A glutamate on a loop of the target, an RNA polymerase sigma factor from Pseudomonadota, stood beside a binding site whose helices presented mostly aliphatic side chains and arginines. Variants of an 80-residue minibinder were compared at this site, each against the current lead. All structures and binding outcomes were computed, and none came from measurement.

Target sequence: MDSFEAHLPRLRRYAIALTGDQHAADDLVQDTLERGWRKLSLFRRGSRLDRWLMTIMHNVFVNQYRSRTPPSDPYHELSEEPSSRATQTDALEIRDIRVAIAQLPTEQREVLLLVTLEEYSYADAAKILGTPQGTVMSRLSRARAKLATILANNNNPSNDNHPHSLRIVK

Starting binder sequence: SIEESIDYLEILYAVFSPLFGEKEMAKAEEIFEEARKDPDITLEELREKLREARRKYPSKYKPKTEVERRALRYIFGEDI

Folding the sequences together gives this model.
Amino acid sequence: MDSFEAHLPRLRRYAIALTGDQHAADDLVQDTLERGWRKLSLFRRGSRLDRWLMTIMHNVFVNQYRSRTPPSDPYHELSEEPSSRATQTDALEIRDIRVAIAQLPTEQREVLLLVTLEEYSYADAAKILGTPQGTVMSRLSRARAKLATILANNNNPSNDNHPHSLRIVK
Amino acid sequence: SIEESIDYLEILYAVFSPLFGEKEMAKAEEIFEEARKDPDITLEELREKLREARRKYPSKYKPKTEVERRALRYIFGEDI
Repeated sequence: MDSFEAHLPRLRRYAIALTGDQHAADDLVQDTLERGWRKLSLFRRGSRLDRWLMTIMHNVFVNQYRSRTPPSDPYHELSEEPSSRATQTDALEIRDIRVAIAQLPTEQREVLLLVTLEEYSYADAAKILGTPQGTVMSRLSRARAKLATILANNNNPSNDNHPHSLRIVK
Repeated sequence: SIEESIDYLEILYAVFSPLFGEKEMAKAEEIFEEARKDPDITLEELREKLREARRKYPSKYKPKTEVERRALRYIFGEDI
């Protein structure tokens, strides 16, 4: 149970949602595992391996952000195989949510995903992020509010309507 | 990918949790857990299971804002 492999699905799920990009997520997971392997002697037996690996992933993510321009730009249609077979309408809806999450400030996005997707307690998320628990709580509140605002703006009632997203019929 | 779709649907359930009753939330969590184990599940099959849970455990809370209505439409793939 406490092998690195047992925690891969959770790490990958978080990385995909955090980066919004399959290639970046794969790199983040790989770098996390390599760093964890190098630091394994620092891991205290009896501790939570899942939380320890998430802490390493957070640190890798922060370092990669400071060392390069983050390509969170959704100029994405050219770099993915988005629905060129556009019969899979679910890609359009998921893309809207993915884009909305990517618009969150990084700190808010991390807290949202650790608490809502990975179901960490506020205390565990605080340990992973290296921040006070009160900061986790306030960031989560702001993340939820900001995400709701972004989703409402994506439904902006100006004239730039997107019929595809509104015509999901059977 | 269906795995990514499940992730985002779980986020929406958590963000908009006041729109779901306790029994509906518990059933949705079971549905997501089962869906992750099913390599052949499609998004439409997942949405149908979520719609069935919504019908079985009706919520007294109606969406009040456009963002809440849009979130439910993302989740269920249709107005409910």

In the starting model, which served as the first lead, binder helix 1 lay across target Ile94, Ile97, Arg98, Ile101 and Leu117 and approached the loop glutamate, Glu119. Binder helix 4 met target Glu93, Ile97 and the stretch from Ala148 to Asn155.

## Candidate 1

With Glu66His + Tyr74Lys, both in helix 4, the complex was predicted to be less stable. Binder Glu66 had made no steady contact, whereas Tyr74 had rested against target Glu93 and Ile97. The variant could not be placed reliably. Loss of aromatic packing was a plausible cause, although the two edits were not separated.

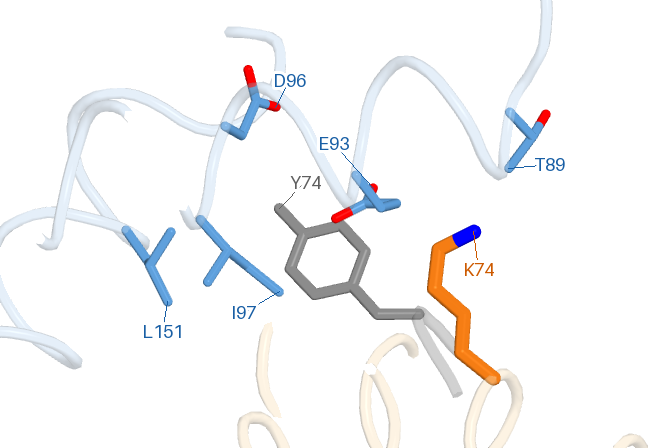
Tyr74Lys near target Glu93, Asp96, Ile97 and Leu151, with the old side chain in gray, the new one in orange and target residues in blue. Each close-up shows one of several predicted models, with close polar atoms joined by dashes; some don't hold up in repeat predictions, and the text doesn't count them.

## Candidate 2

Predicted affinity for Ile11Leu + Arg51Asp was compromised. Ile11, in binder helix 1, had touched target Leu117, while Arg51, in helix 3, had no regular partner. No dependable binding mode emerged, so either the altered branching at position 11 or the charge reversal at position 51 could have been responsible.

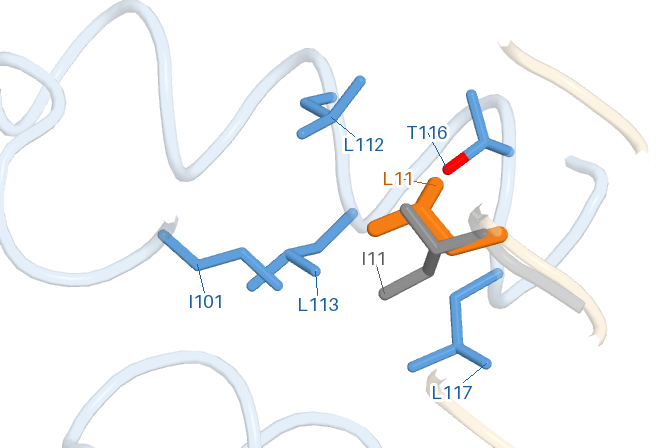
Ile11Leu, overlaid on the earlier design's pose, among target Ile101, Leu113 and Leu117.

## Candidate 3

Relative to the current lead, Tyr8Phe + Arg51Tyr reduced modelled binding. Tyr8, in binder helix 1, had nestled among target Ile94, Ile97, Arg98 and Ile101. Phenylalanine kept the ring and removed only the hydroxyl, and position 51 had lacked steady contact. With the variant's placement uncertain, the contacts did not explain the loss.

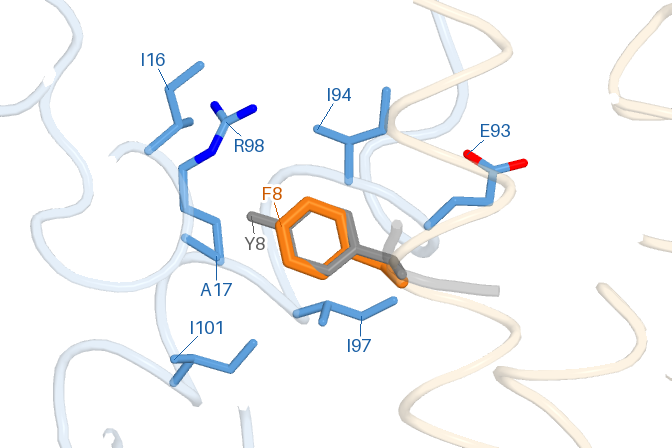
Tyr8Phe beside target Ile94, Ile97, Arg98 and Ile101.

## Candidate 4

Incorporating Ile11Met alone lowered predicted affinity. The binder's isoleucine had leaned on target Leu117, and the methionine variant adopted no well-defined position. Because both side chains are hydrophobic, the result suggested that shape mattered here, with a compact, branched residue fitting better than a long, flexible one.

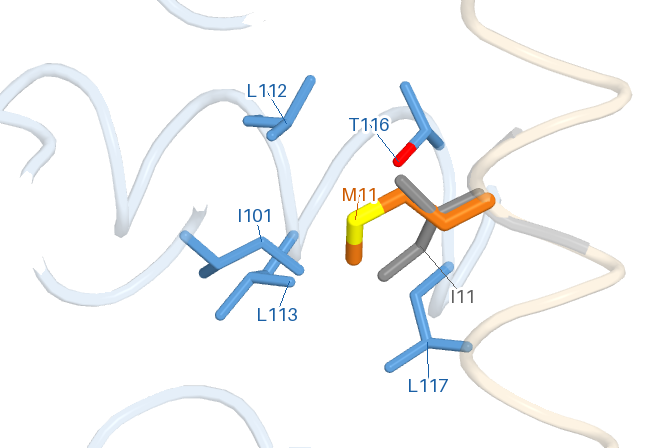
Ile11Met, superimposed on the earlier design's pose, with target Ile101, Leu113 and Leu117.

## Candidate 5

Once the binder acquired Val67Phe, the modelled complex was less stable. This helix 4 valine had fitted against target Ala148, Leu151 and Ala152. Alanines allow helices to approach closely, so a phenyl ring may have been too bulky, although the new geometry was too uncertain to confirm this.

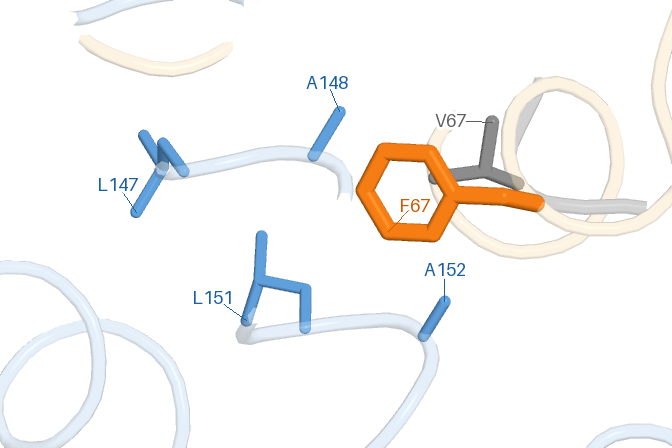
Val67Phe facing target Ala148, Leu151 and Ala152.

## Candidate 6

Computed affinity for Arg70Tyr + Tyr74Phe was essentially unaltered. In binder helix 4, position 70 shifted from target Asn155 to Ala152, and position 74 exchanged target Glu93 and Ile97 for Leu92, Leu151 and Asn155. Binder Val67 also lost target Leu151. Gains and losses apparently balanced, and the starting design remained the current lead.

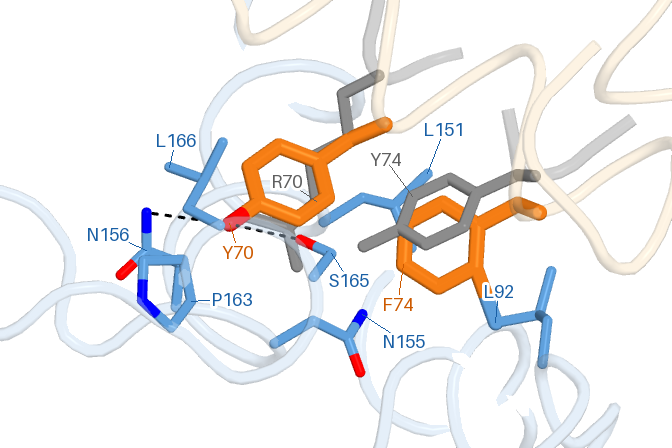
Arg70Tyr + Tyr74Phe near target Leu92, Leu151 and Asn155.

## Candidate 7

The Tyr8Leu + Glu10Gln variant greatly improved predicted binding and became the current lead. In binder helix 1, Glu10 had held a negative charge close to target Glu119. The neutral Gln10 instead formed hydrogen bonds to Glu119 and the backbone of target Leu117. The smaller Leu8 retained target Ile97 and Arg98 but gave up Ile94 and Ile101. Elsewhere, binder Val15 gained target Leu147, and binder Val67 lost target Leu151. Replacing repulsion with hydrogen bonding offered a reasonable explanation, but neither edit was tested alone.

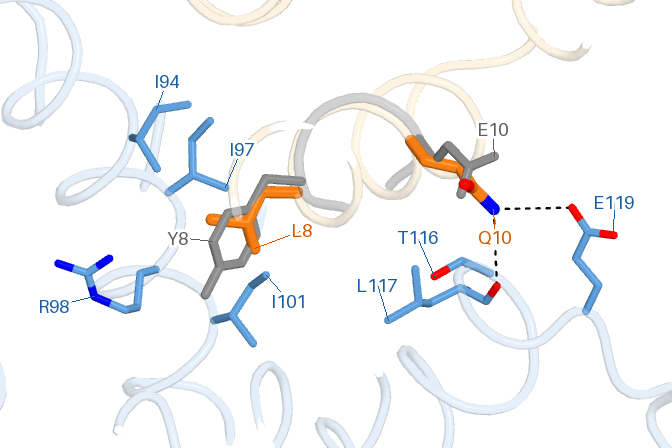
Tyr8Leu + Glu10Gln with target Ile97, Arg98, Leu117 and Glu119.

## Candidate 8

Introducing Ile11Met + Tyr74His sharply reduced expected affinity. In the current lead, binder Ile11 touched target Ile101 and Leu117, while binder Tyr74 hydrogen-bonded to target Asp96 and lay against Ile97 and Leu151. The variant had no trustworthy docking arrangement. Methionine had already been unfavorable alone, and the smaller, more polar histidine may have added to the cost.

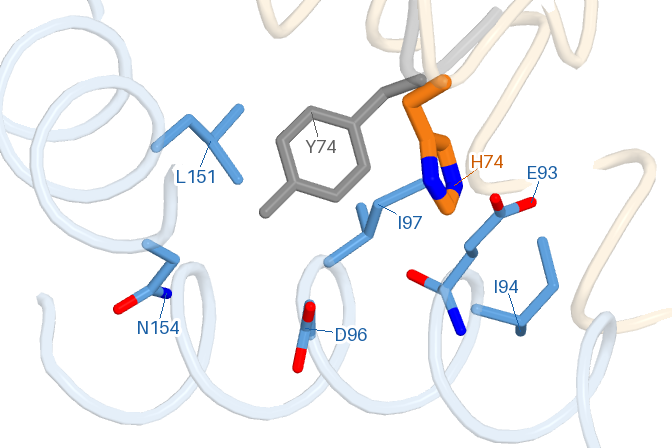
Tyr74His, overlaid on the earlier design's pose, near target Asp96, Ile97 and Leu151.

## Candidate 9

With Glu4Asp + Leu12Pro, the complex was predicted to be far less stable. Binder Glu4 had formed a salt bridge with target Arg98, and binder Leu12 had covered target Ile97. New contacts could not be assigned. Aspartate has a shorter reach, and proline, which lacks a backbone amide hydrogen, may have disrupted helix 1.

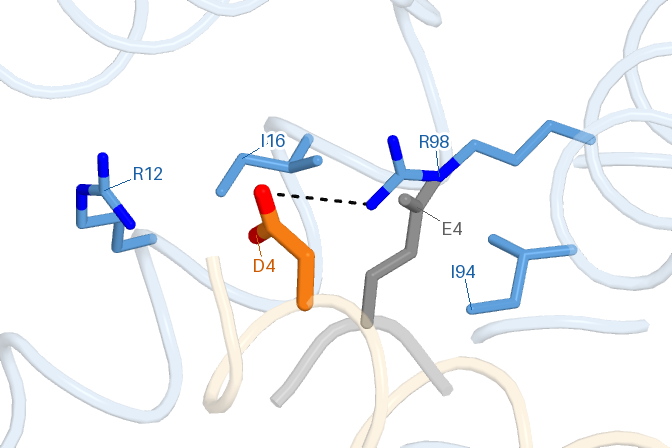
Glu4Asp beside target Ile94 and Arg98.

## Candidate 10

Modelled affinity for Glu4Arg + Phe16Tyr was severely compromised. The first edit put a positive charge where the binder had paired with target Arg98. The second added a hydroxyl to a loop phenylalanine that had rested on target Ala148. Repulsion or crowding could each have contributed, but no reliable structure of the complex distinguished them.

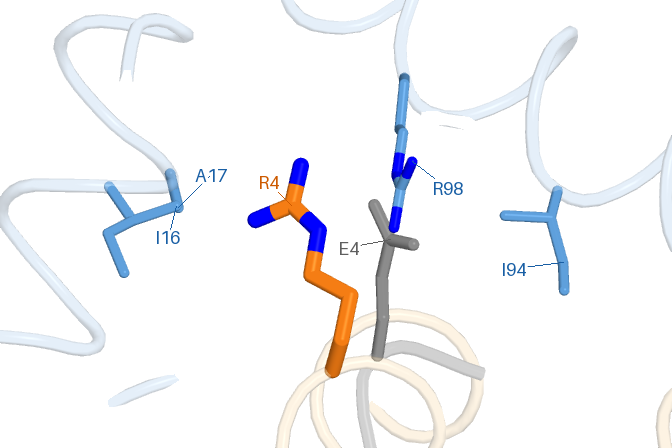
Glu4Arg near target Ile16, Ile94 and Arg98.

## Candidate 11

Against the current lead, Asp7Trp + Ile11Leu greatly weakened predicted binding. In binder helix 1, Asp7 had contacted target Arg13 and Leu117, and Ile11 had met target Ile101 and Leu117. The variant's orientation remained unresolved. Replacing a small acid near an arginine with a large indole, while reshaping its neighbor, may have disturbed the fit around target Leu117.

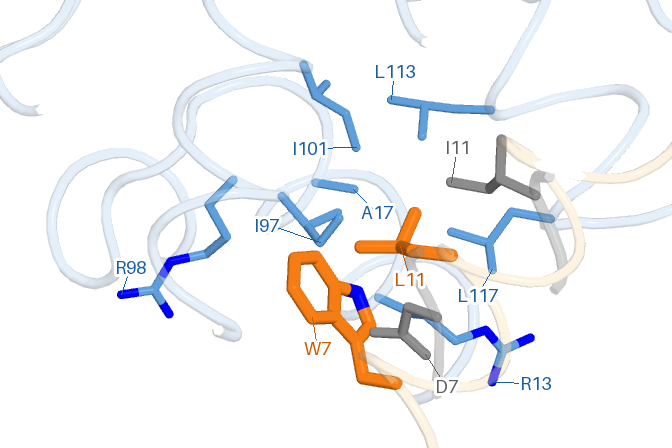
Asp7Trp + Ile11Leu among target Arg13, Ile101 and Leu117.

## Candidate 12

Incorporating Gln10Glu + Ile11Lys caused a large fall in computed affinity. Binder Gln10, which had hydrogen-bonded to target Glu119 and the Leu117 backbone, became an acid again. Lysine brought a charge to where binder Ile11 had met the nonpolar target Ile101 and Leu117. Both changes appeared chemically unsuitable, although no convincing pose was obtained.

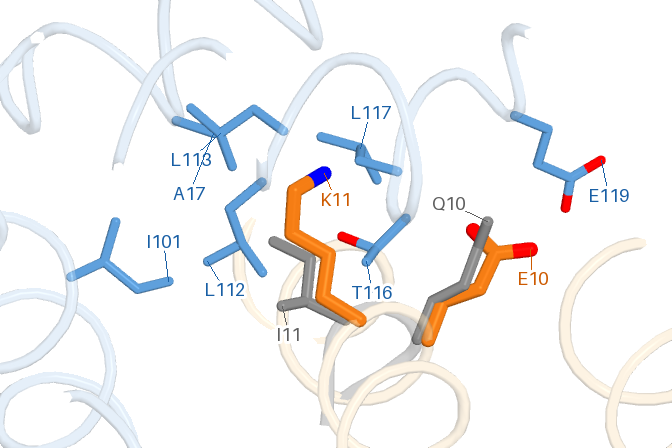
Gln10Glu + Ile11Lys, superimposed on the earlier design's pose, with target Ile101, Leu117 and Glu119.

## Candidate 13

When the binder acquired Glu29Arg, the predicted complex was more stable, and the edit was carried forward. Glu29, in helix 2, had made no persistent contact, whereas Arg29 formed a salt bridge with target Glu119. Binder Gln10 lost its hydrogen bond to that glutamate, so the new charge pair apparently outweighed the bond it replaced.

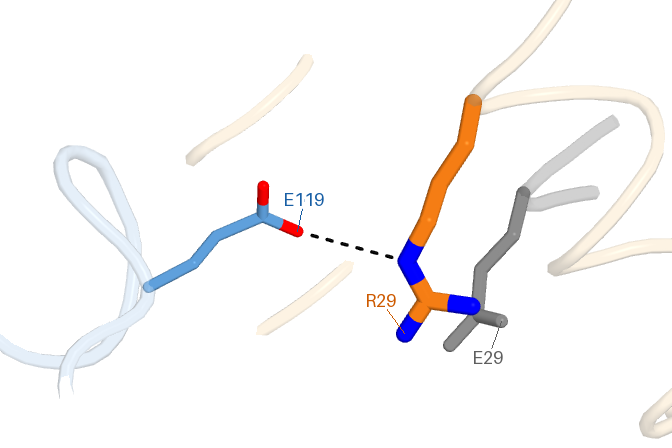
Glu29Arg opposite target Glu119.

## Candidate 14

Expected affinity for Ser5Glu + Val15Leu was diminished. In helix 1, Glu5 settled against target Ile94, which serine had only grazed. Leu15 still touched target Arg144 and Leu147 but lacked the hydrogen bond from the Val15 backbone to Arg144. Binder Gln10 also lost a bond to the backbone of target Thr116. These losses may have outweighed new helix 4 contacts with target Asp90, Leu92 and Ile94, and neither edit was kept.

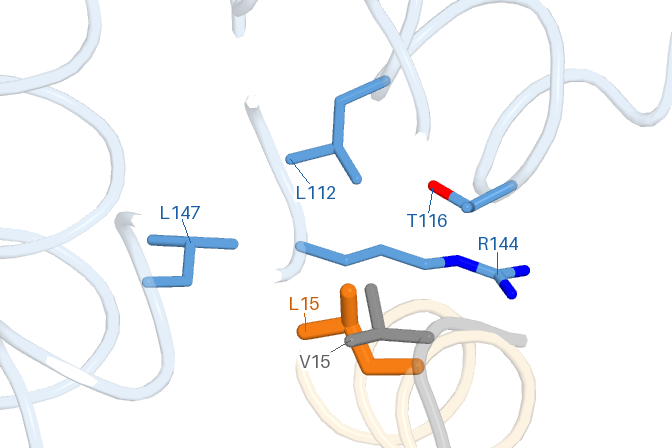
Val15Leu near target Thr116, Arg144 and Leu147.

## Candidate 15

The Ala14Gly + Glu33Arg variant improved modelled binding and became the current lead. Ala14, in binder helix 1, had touched target Thr116, whereas Gly14 bonded through its backbone to target Arg144. In helix 2, Arg33 formed a salt bridge with target Glu119, where Glu33 had had no steady partner. Binder Gln10 regained its bond to Glu119, and binder Ile11 reached target Leu113. A closer approach of helix 1 and better charge pairing could both have helped.

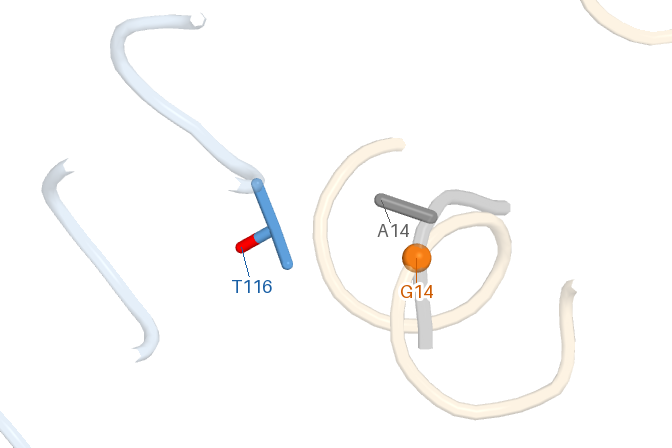
Ala14Gly beside target Thr116.

## Candidate 16

Introducing Ser17Gln + Arg70Tyr left predicted affinity about the same. Ser17, in a binder loop, had only brushed target Arg144, and glutamine hydrogen-bonded to it. Binder Tyr70 lay against target Asn155, which arginine had scarcely reached. The added contacts brought no evident benefit, and the current lead was retained.

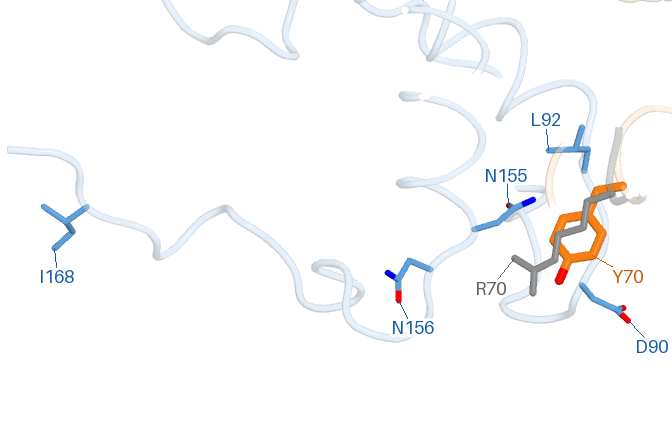
Arg70Tyr near target Leu92, Asn155 and Asn156.

## Candidate 17

With Leu8Tyr + Ser17Pro, the complex was predicted to be more stable, and both edits were kept. Binder Leu8 had by now contacted target Ile94 and Ile97, and tyrosine extended this to Arg98 and Ile101. Binder Pro17 rested on target Arg144 in place of serine's marginal contact. Fuller packing and a stiffer loop were both plausible contributors, but their shares could not be separated.

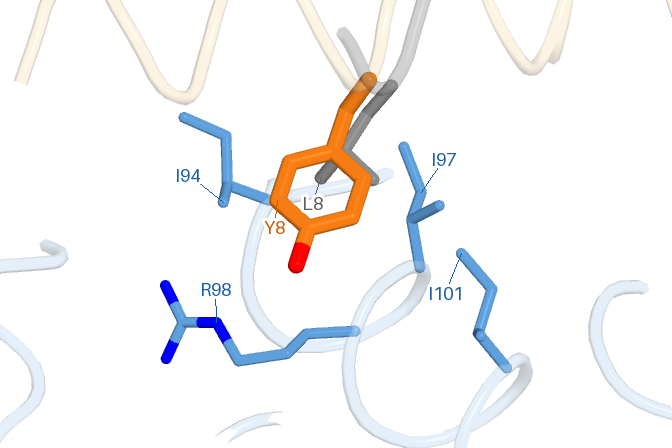
Leu8Tyr among target Ile94, Ile97, Arg98 and Ile101.

## Final design and preferences of the site

Candidate 17 ranked best overall, with a confidently modelled interface and far better predicted binding than the starting design. It carried Glu10Gln + Ala14Gly + Ser17Pro + Glu29Arg + Glu33Arg, position 8 having returned to tyrosine.

Final binder sequence: SIEESIDYLQILYGVFPPLFGEKEMAKAREIFREARKDPDITLEELREKLREARRKYPSKYKPKTEVERRALRYIFGEDI

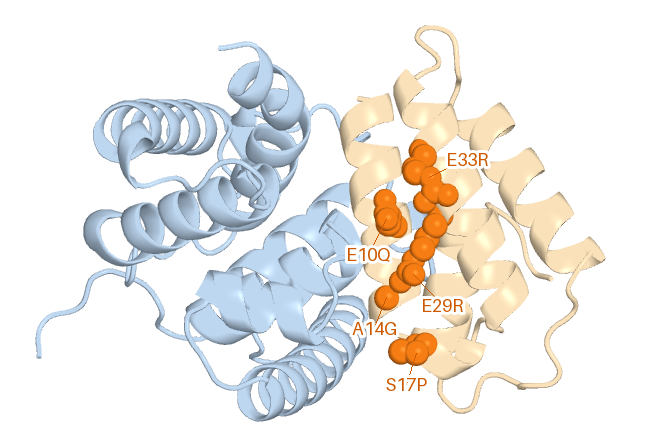
The final complex, with the target in pale blue, the binder in pale orange and side chains that differ from the start as orange spheres.

The predictions favored a hydrophobic face on binder helix 1, with Tyr8, Ile11 and Leu12 covering target Ile94, Ile97, Ile101, Leu113 and Leu117, and Glu4 paired with target Arg98. Leucine was also accommodated at position 8. Around target Glu119, they favored a neutral hydrogen-bonding side chain at binder position 10 and arginines at 29 and 33. Near target Arg144, the preferred binder had Gly14, Val15 and Pro17, although these positions were varied only alongside others. Helix 4 was best served by the compact Val67 and an aromatic tyrosine or phenylalanine at 74, while position 70 appeared tolerant.

Single edits argued against methionine at binder position 11 and a bulky ring at 67. With less certainty, paired edits argued against other replacements of Ile11, an acid at 10, proline within helix 1, and a shortened or positively charged side chain facing target Arg98.